Designing a minibinder against a bacterial CRM domain

The binder covers a mixed surface on its target, a bacterial CRM domain-containing protein: helical segments rich in lysine and arginine, strands bearing nonpolar side chains, and the neighboring loops. The binder itself has 73 residues and three helices. All structures and binding outcomes here are computed predictions, and none comes from an assay.

Target sequence: MTSSNADKKHLRRLGHNLKPVVTVAGNGLTENVTNEIERALTDHELIKIKLVAEDRDAKKALTNTICTGHNATLVQSIGHMLLIYRKAKTPDPRLSNLLR

Starting binder: DDFSDDSLDVFADWIEYYREQGHRPRDLRREFMRDPGIDPRDRSPRARRRRRQDERELEEAIRELRERGRYRD

Folding the sequences together gives this model.
């Protein structure tokens, strides 16, 4: 049960100092951006994404598309930063932001 | 009316984290407005609109937290 409120609070604390691994611009989820997100989730499990959206509705739509498309859990959405989580099948302790 | 309870919990946790680091209310605004992909000196109309939208979002979240007794000045 990795999506309980207590689990999300722990993930948010881990995520505060993460740098964004990718920027999603107004052109949305290009193939390169989608591939980068997928690789980052596989490697790091907990990742931060910068969203460049024109308004709150656009930000919410992008967030939903990312989380649904990558089967990832929304942990935090604050300002221009999105923090998402997906457990890796075999986490690498040198890469995972949960194990380091 | 734009914030679910889950969204307010996230804001409250975010505010608490930065206050534990010694940040003051002015510093919280700076952290919320932080956008490493945008030059803070950018004065274009697009950049100004984005800043105003961000300021309104933060102000609304704080107002909602105050109404619920979850924000101290």
């Amino acid at each position: 049960m990795t999506s309980s409120n207590a689990d999300k609070k722990h993930l948010r604390r881990l995520g505060h100092n993460l740098k964004p691994v990718v920027t999603v611009a107004g052109n949305g989820l290009t193939e390169n951006v989608t591939n980068e997100i997928e690789r980052a989730l596989t490697d790091h499990e907990l990742i931060k994404i910068k969203l460049v959206a024109e308004d709150r509705d656009a930000k919410k739509a992008l967030t939903n598309t990312i989380c649904t498309g990558h089967n990832a859990t929304l942990v935090q959405s604050i300002g221009h930063m999105l923090l998402i989580y997906r457990k890796a099948k075999t986490p690498d302790p040198r890469l995972s932001n949960l194990l380091r | 009316d734009d914030f679910s309870d889950d969204s307010l919990d996230v804001f409250a946790d975010w505010i608490e984290y930065y206050r534990e680091q010694g940040h003051r209310p002015r510093d919280l605004r700076r952290e919320f407005m932080r956008d490493p992909g945008i030059d803070p000196r950018d004065r274009s109309p697009r950049a100004r609109r984005r800043r105003r939208q961000d300021e309104r979002e933060l102000e609304e979240a704080i107002r909602e937290l105050r109404e619920r007794g979850r924000y101290r000045d």

Each variant is made from the baseline, the best design so far, and compared with it.

Variant 1. Introducing D13Y and G37F into the binder greatly decreases its predicted affinity. In helix 1, D13 forms salt bridges with target K9 and R12, while loop residue G37 grazes target K50. The variant has no reliable pose, so its contacts cannot explain the drop, and neither replacement can be singled out.

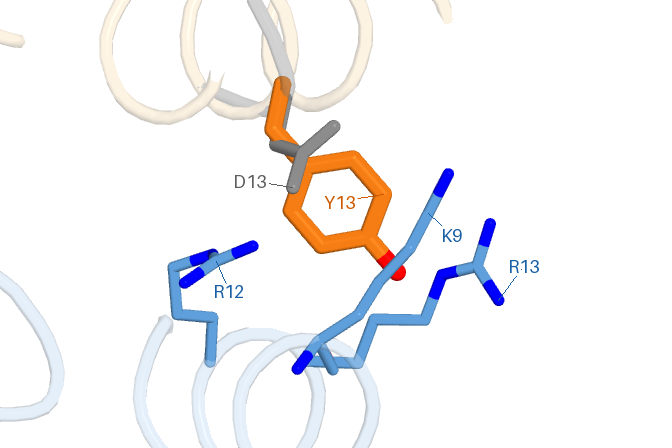
D13Y laid onto the earlier pose near target K9, R12 and R13, with the old side chain gray, the new one orange and target residues blue. These views use one predicted model apiece and draw its polar contacts as dashes; the discussion ignores those that don't recur across predictions.

Variant 2. Think of F32I with E57S as a large downgrade to predicted binding. F32 in helix 2 rests against target I78 and G79, and E57 in helix 3 just reaches target R56. Losing the aromatic ring may cost packing, but the replacements come together and the new pose is uncertain.

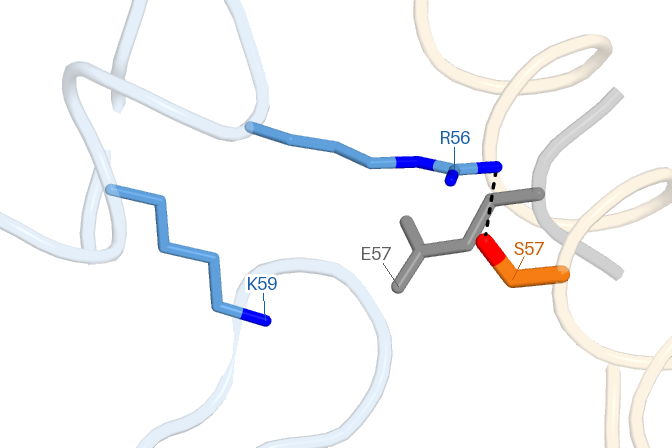
E57S with target R56 and K59.

Variant 3. Summed up briefly, V10A is much better for predicted binding. In helix 1, valine contacts target R12, Q76 and I78, and alanine keeps the first two. Binder D6 gains packing and a salt bridge with target K8, suggesting that the smaller side chain lets the helix settle more favorably. V10A enters the baseline.

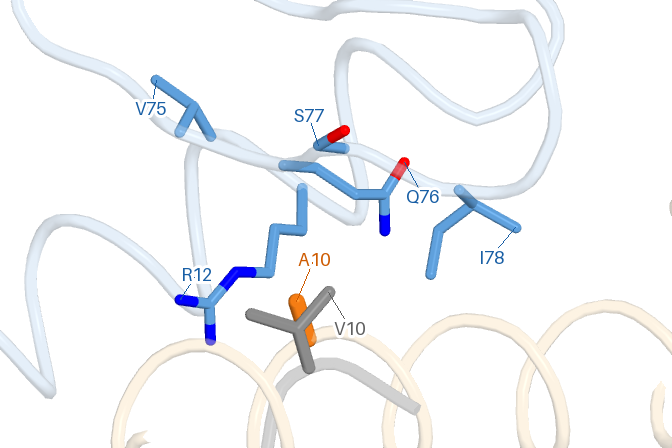
V10A with target R12, V75, Q76, S77 and I78.

Variant 4. P36F makes predicted binding stronger. The helix 2 proline lies against target K50, V52 and H80, whereas phenylalanine covers target Q76, I78 and M81 and makes a backbone-to-backbone hydrogen bond with H80. The ring plausibly suits this largely nonpolar patch, and removing proline also frees a backbone NH. Other contacts shift: binder I38 and R50 gain packing, for example, while binder W14 and Y18 lose some. P36F is carried forward.

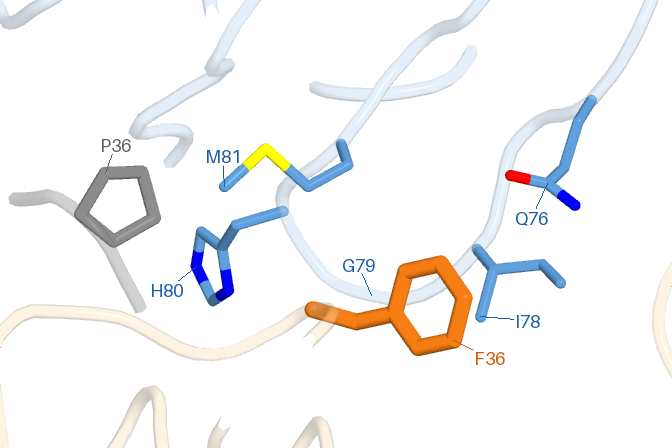
P36F with target Q76, I78, G79, H80 and M81, the old binder laid onto the new pose.

Variant 5. With Q53M, the binder is predicted to be on par with the baseline. In helix 3, glutamine brushes target R56, and methionine instead leans on target D55. Binder R50 loses a hydrogen bond to the backbone of target A53, perhaps offsetting the new contact. Q53 stays.

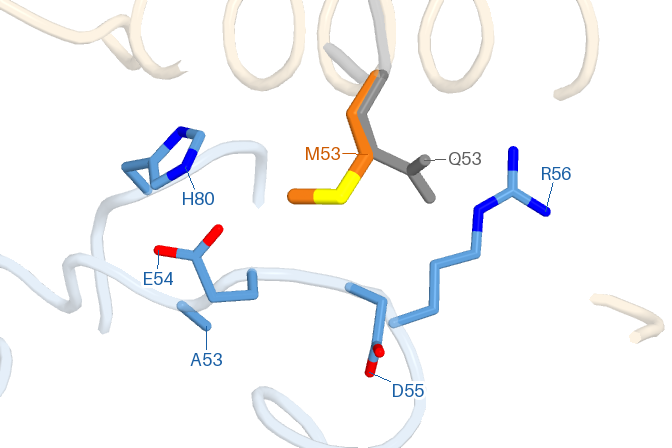
Q53M with target A53, E54, D55, R56 and H80.

Variant 6. Introducing R50A leaves predicted affinity about the same. This helix 3 arginine contacts target V52 and H80, hydrogen-bonds to the target's A53 backbone and pairs with its E54. Alanine retains only a faint touch on H80. Arginine's contacts may only just repay the cost of ordering and desolvating a long, charged side chain. The baseline stands.

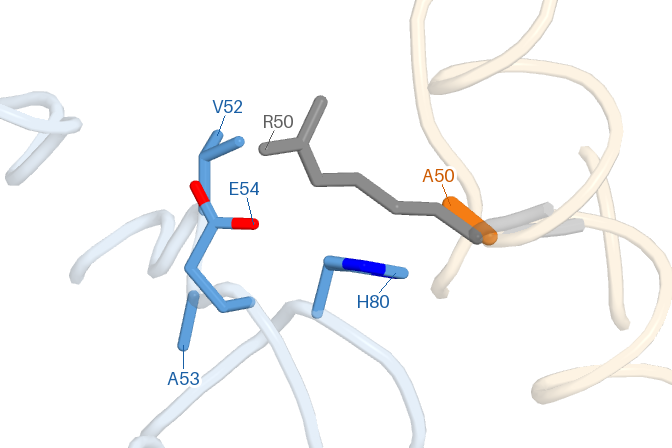
R50A with target V52, A53, E54 and H80.

Variant 7. Think of E60M as neutral for predicted binding. The helix 3 glutamate forms a salt bridge with target R56, while methionine finds no lasting partner. The bridge may be worth little, or a new hydrogen bond from binder R49 to the backbone of target E54 may compensate. E60 stays.

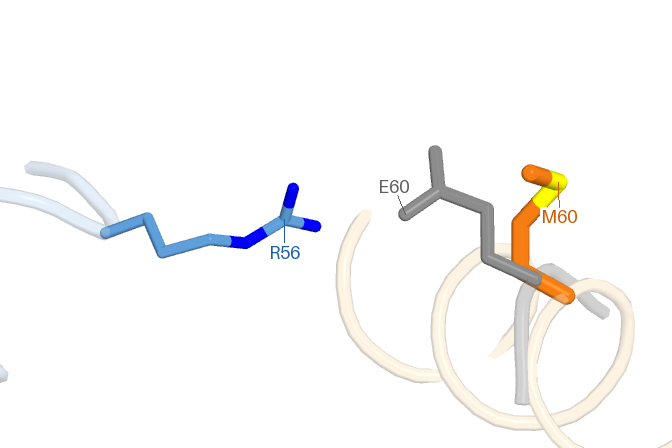
E60M with target R56.

Variant 8. In short, F36W with E60Y is much worse for predicted binding. Tryptophan keeps phenylalanine's contacts and adds target K48. Y60 gives up the salt bridge with target R56, and binder E57 loses its own with target K59. Since E60M tolerates the loss at R56, an oversized ring at 36 is a reasonable suspect, though it is not tested alone. Neither replacement is kept.

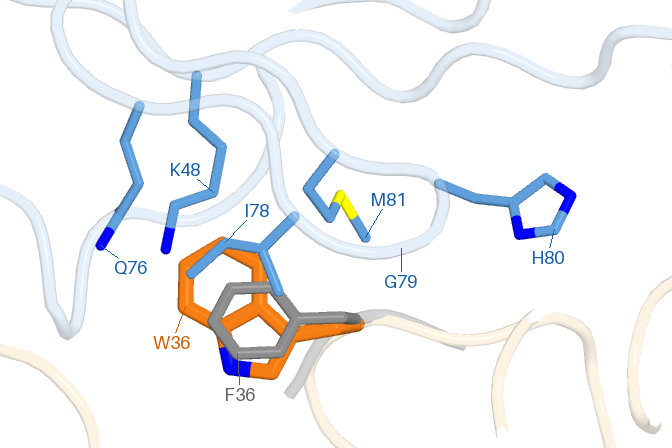
F36W with target K48, Q76, I78, G79, H80 and M81.

Variant 9. Y18L and R50Y together make predicted binding stronger. In helix 1, Y18 has no stable contact, and leucine only skims target H16. Y50 preserves the packing against target V52 and H80 and trades the salt bridge with target E54 for a hydrogen bond, while the bond to target A53 disappears. Binder F32 gains contact with target G79. A rigid ring may cover V52 and H80 more cheaply than flexible arginine, but the credit belongs to the pair. Both join the baseline.

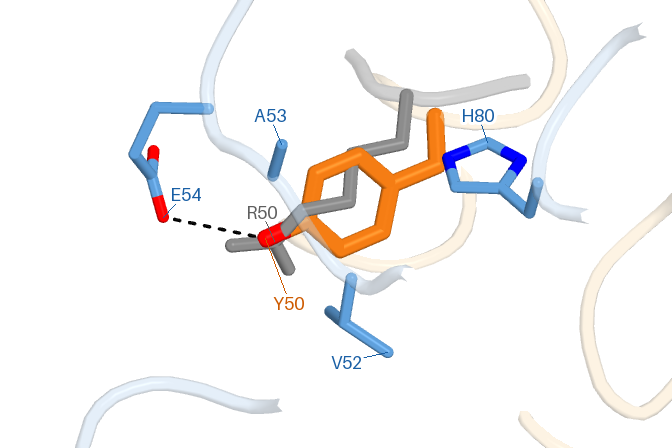
R50Y with target V52, A53, E54 and H80.

Variant 10. With D6E and F36N, the binder is expected to bind more loosely than the baseline. In helix 1, D6 pairs with target K8 and R12, but glutamate holds only K8. N36 touches target G79 and hydrogen-bonds to the target's H80 backbone, abandoning Q76, I78 and M81. Either loss could matter, and both replacements are dropped.

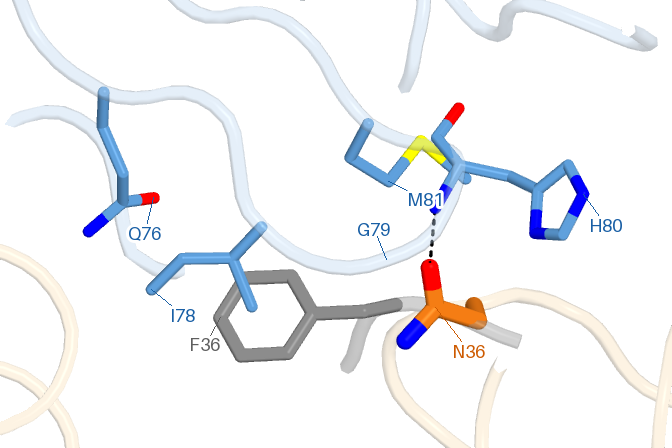
F36N with target Q76, I78, G79, H80 and M81.

Variant 11. Introducing D9H and W14Q decreases predicted affinity. Both original helix 1 residues make light contact, D9 with target N5 and R12, and W14 with target H16 and I78. H9 now rests on N5. Q14 packs against target Q76 and I78 and hydrogen-bonds to H16, Q76 and the R12 backbone. These added contacts do not explain the decline, although burying polar groups can cost more than their bonds return. The baseline stands.

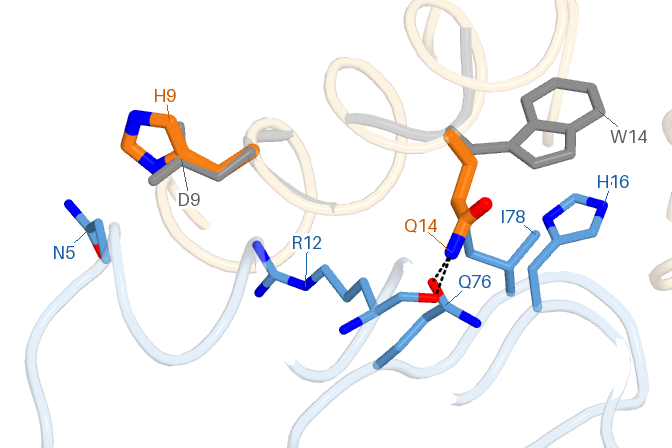
W14Q and D9H with target N5, R12, H16, Q76 and I78.

Variant 12. Think of I38V as a neutral replacement for modelled binding. Either side chain at this loop position sits against target H80, so isoleucine's extra carbon appears dispensable. I38 stays.

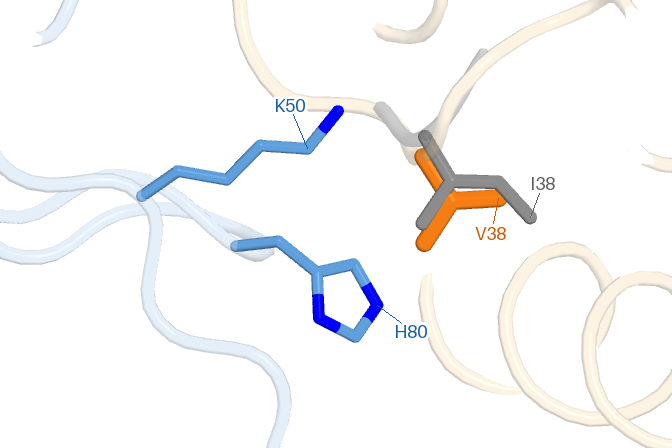
I38V with target K50 and H80.

Variant 13. The short verdict on F36A with Y71F is much worse predicted binding. Alanine loses the ring's packing and the backbone bond, scarcely reaching target H80 and M81. Loop position 71 has no persistent target contact with either residue, so the vacated patch is the likelier cause. Contacts gained by binder W14, Y17 and G37 do not rescue the variant, which is dropped.

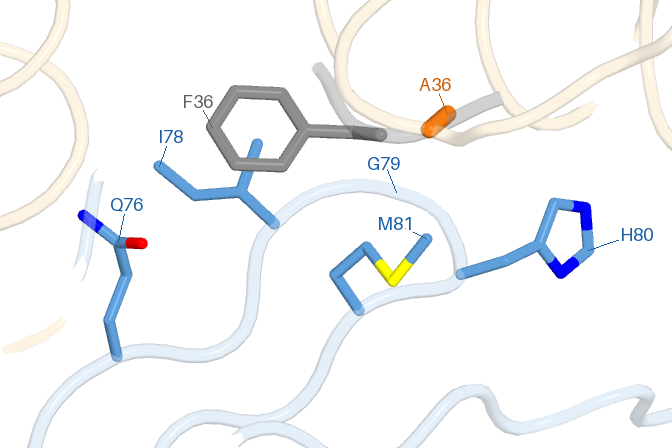
F36A with target Q76, I78, G79, H80 and M81.

Variant 14. F36M makes predicted binding weaker. Methionine contacts target I78, G79, H80 and M81 and still hydrogen-bonds to H80, but misses Q76. Binder F32 also loses target G79. This single replacement suggests that nonpolar character is not enough here, and that the flat ring's shape matters. F36 stays.

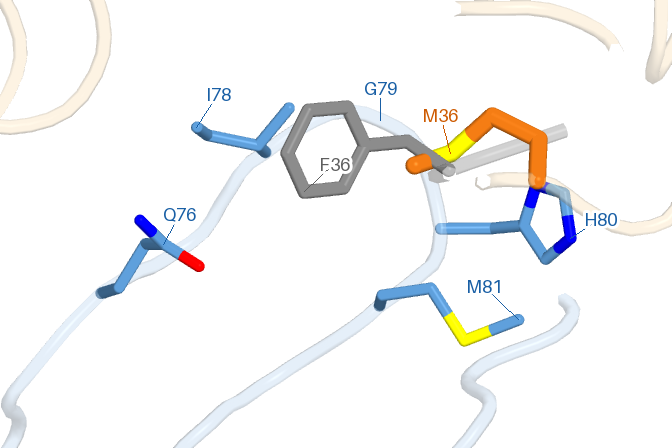
F36M with target Q76, I78, G79, H80 and M81.

Variant 15. With Y17I, computed binding is on par with the baseline. Both side chains extend from helix 1 onto target R13 and H16, so neither ring nor hydroxyl seems essential. Y17 stays.

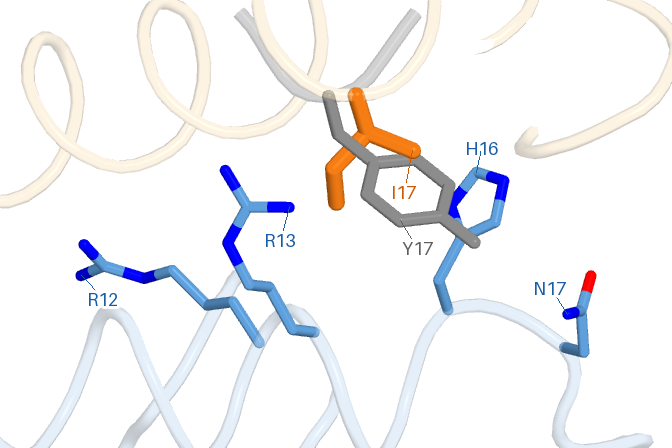
Y17I with target R12, R13, H16 and N17.

Variant 16. Introducing E16R and Y17M leaves predicted affinity essentially unchanged. Methionine maintains tyrosine's packing against target R13 and H16. Next to it in helix 1, arginine forfeits glutamate's salt bridges to target K9 and R13 and puts positive charge near K9. Water may screen these charges enough to soften the reversal. Neither replacement is kept.

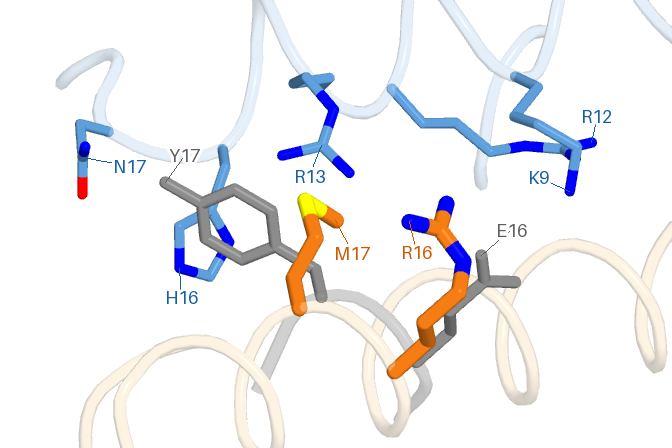
Y17M and E16R with target K9, R12, R13, H16 and N17.

Variant 17. Think of W14Y as neutral for expected binding. Tryptophan lightly touches target H16 and I78, whereas tyrosine sits more firmly on H16. Meanwhile binder A10 loses target Q76 and binder F32 loses target G79, so the effects may cancel. W14 stays.

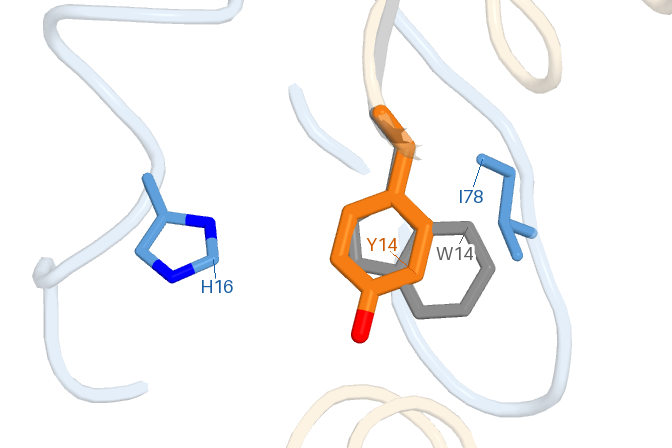
W14Y with target H16 and I78.

Variant 18. In a word, the prediction for D13W is neutral. Aspartate contacts target K9 and R12, with a salt bridge to R12. Tryptophan spreads across target K9, R12, R13 and H16, but that bridge is lost, as are those of binder E16. Broader packing apparently balances the missing charge pairs, and D13 stays.

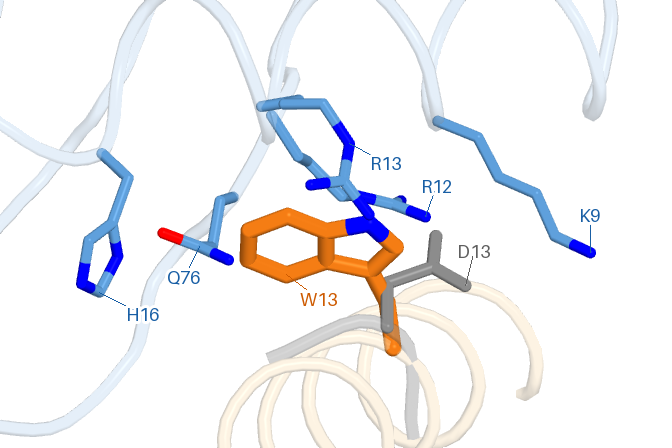
D13W with target K9, R12, R13, H16 and Q76.

The best design overall is variant 9, carrying V10A, Y18L, P36F and R50Y. It is predicted to bind far better than the start, with a confidently modelled interface.

Final binder: DDFSDDSLDAFADWIEYLREQGHRPRDLRREFMRDFGIDPRDRSPRARRYRRQDERELEEAIRELRERGRYRD

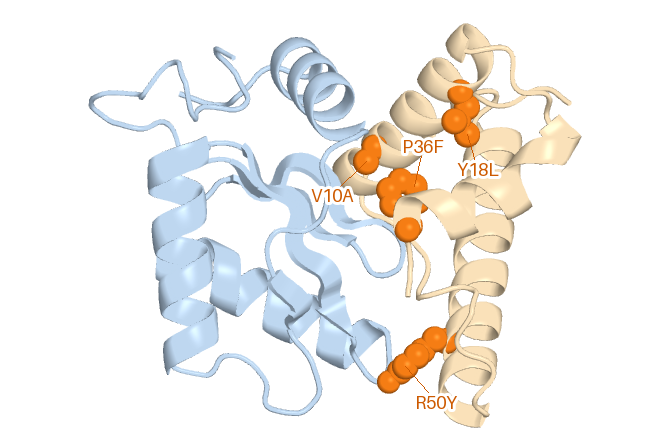
The final complex, with the target pale blue, the binder pale orange and the side chains that differ from the start as orange spheres.

Against this target, the predictions most clearly favor a small side chain at binder position 10, beside target R12 and Q76, and phenylalanine at 36, over target Q76, I78 and M81. Binder F11 and F32 complete the aromatic packing around target I78. Tyrosine at 50, against target V52 and H80, is favored in combination with leucine at 18.

Acidic binder residues complement the target's basic helices, although the salt bridges from positions 13, 16 and 60 each appear replaceable. The predictions also accept tyrosine at 14, isoleucine or methionine at 17, and valine at 38. They argue against valine at 10 and proline or methionine at 36. On the less direct evidence of paired replacements, they also disfavor tiny, polar or oversized residues at 36, and the loss of the aromatic rings at 14 and 32.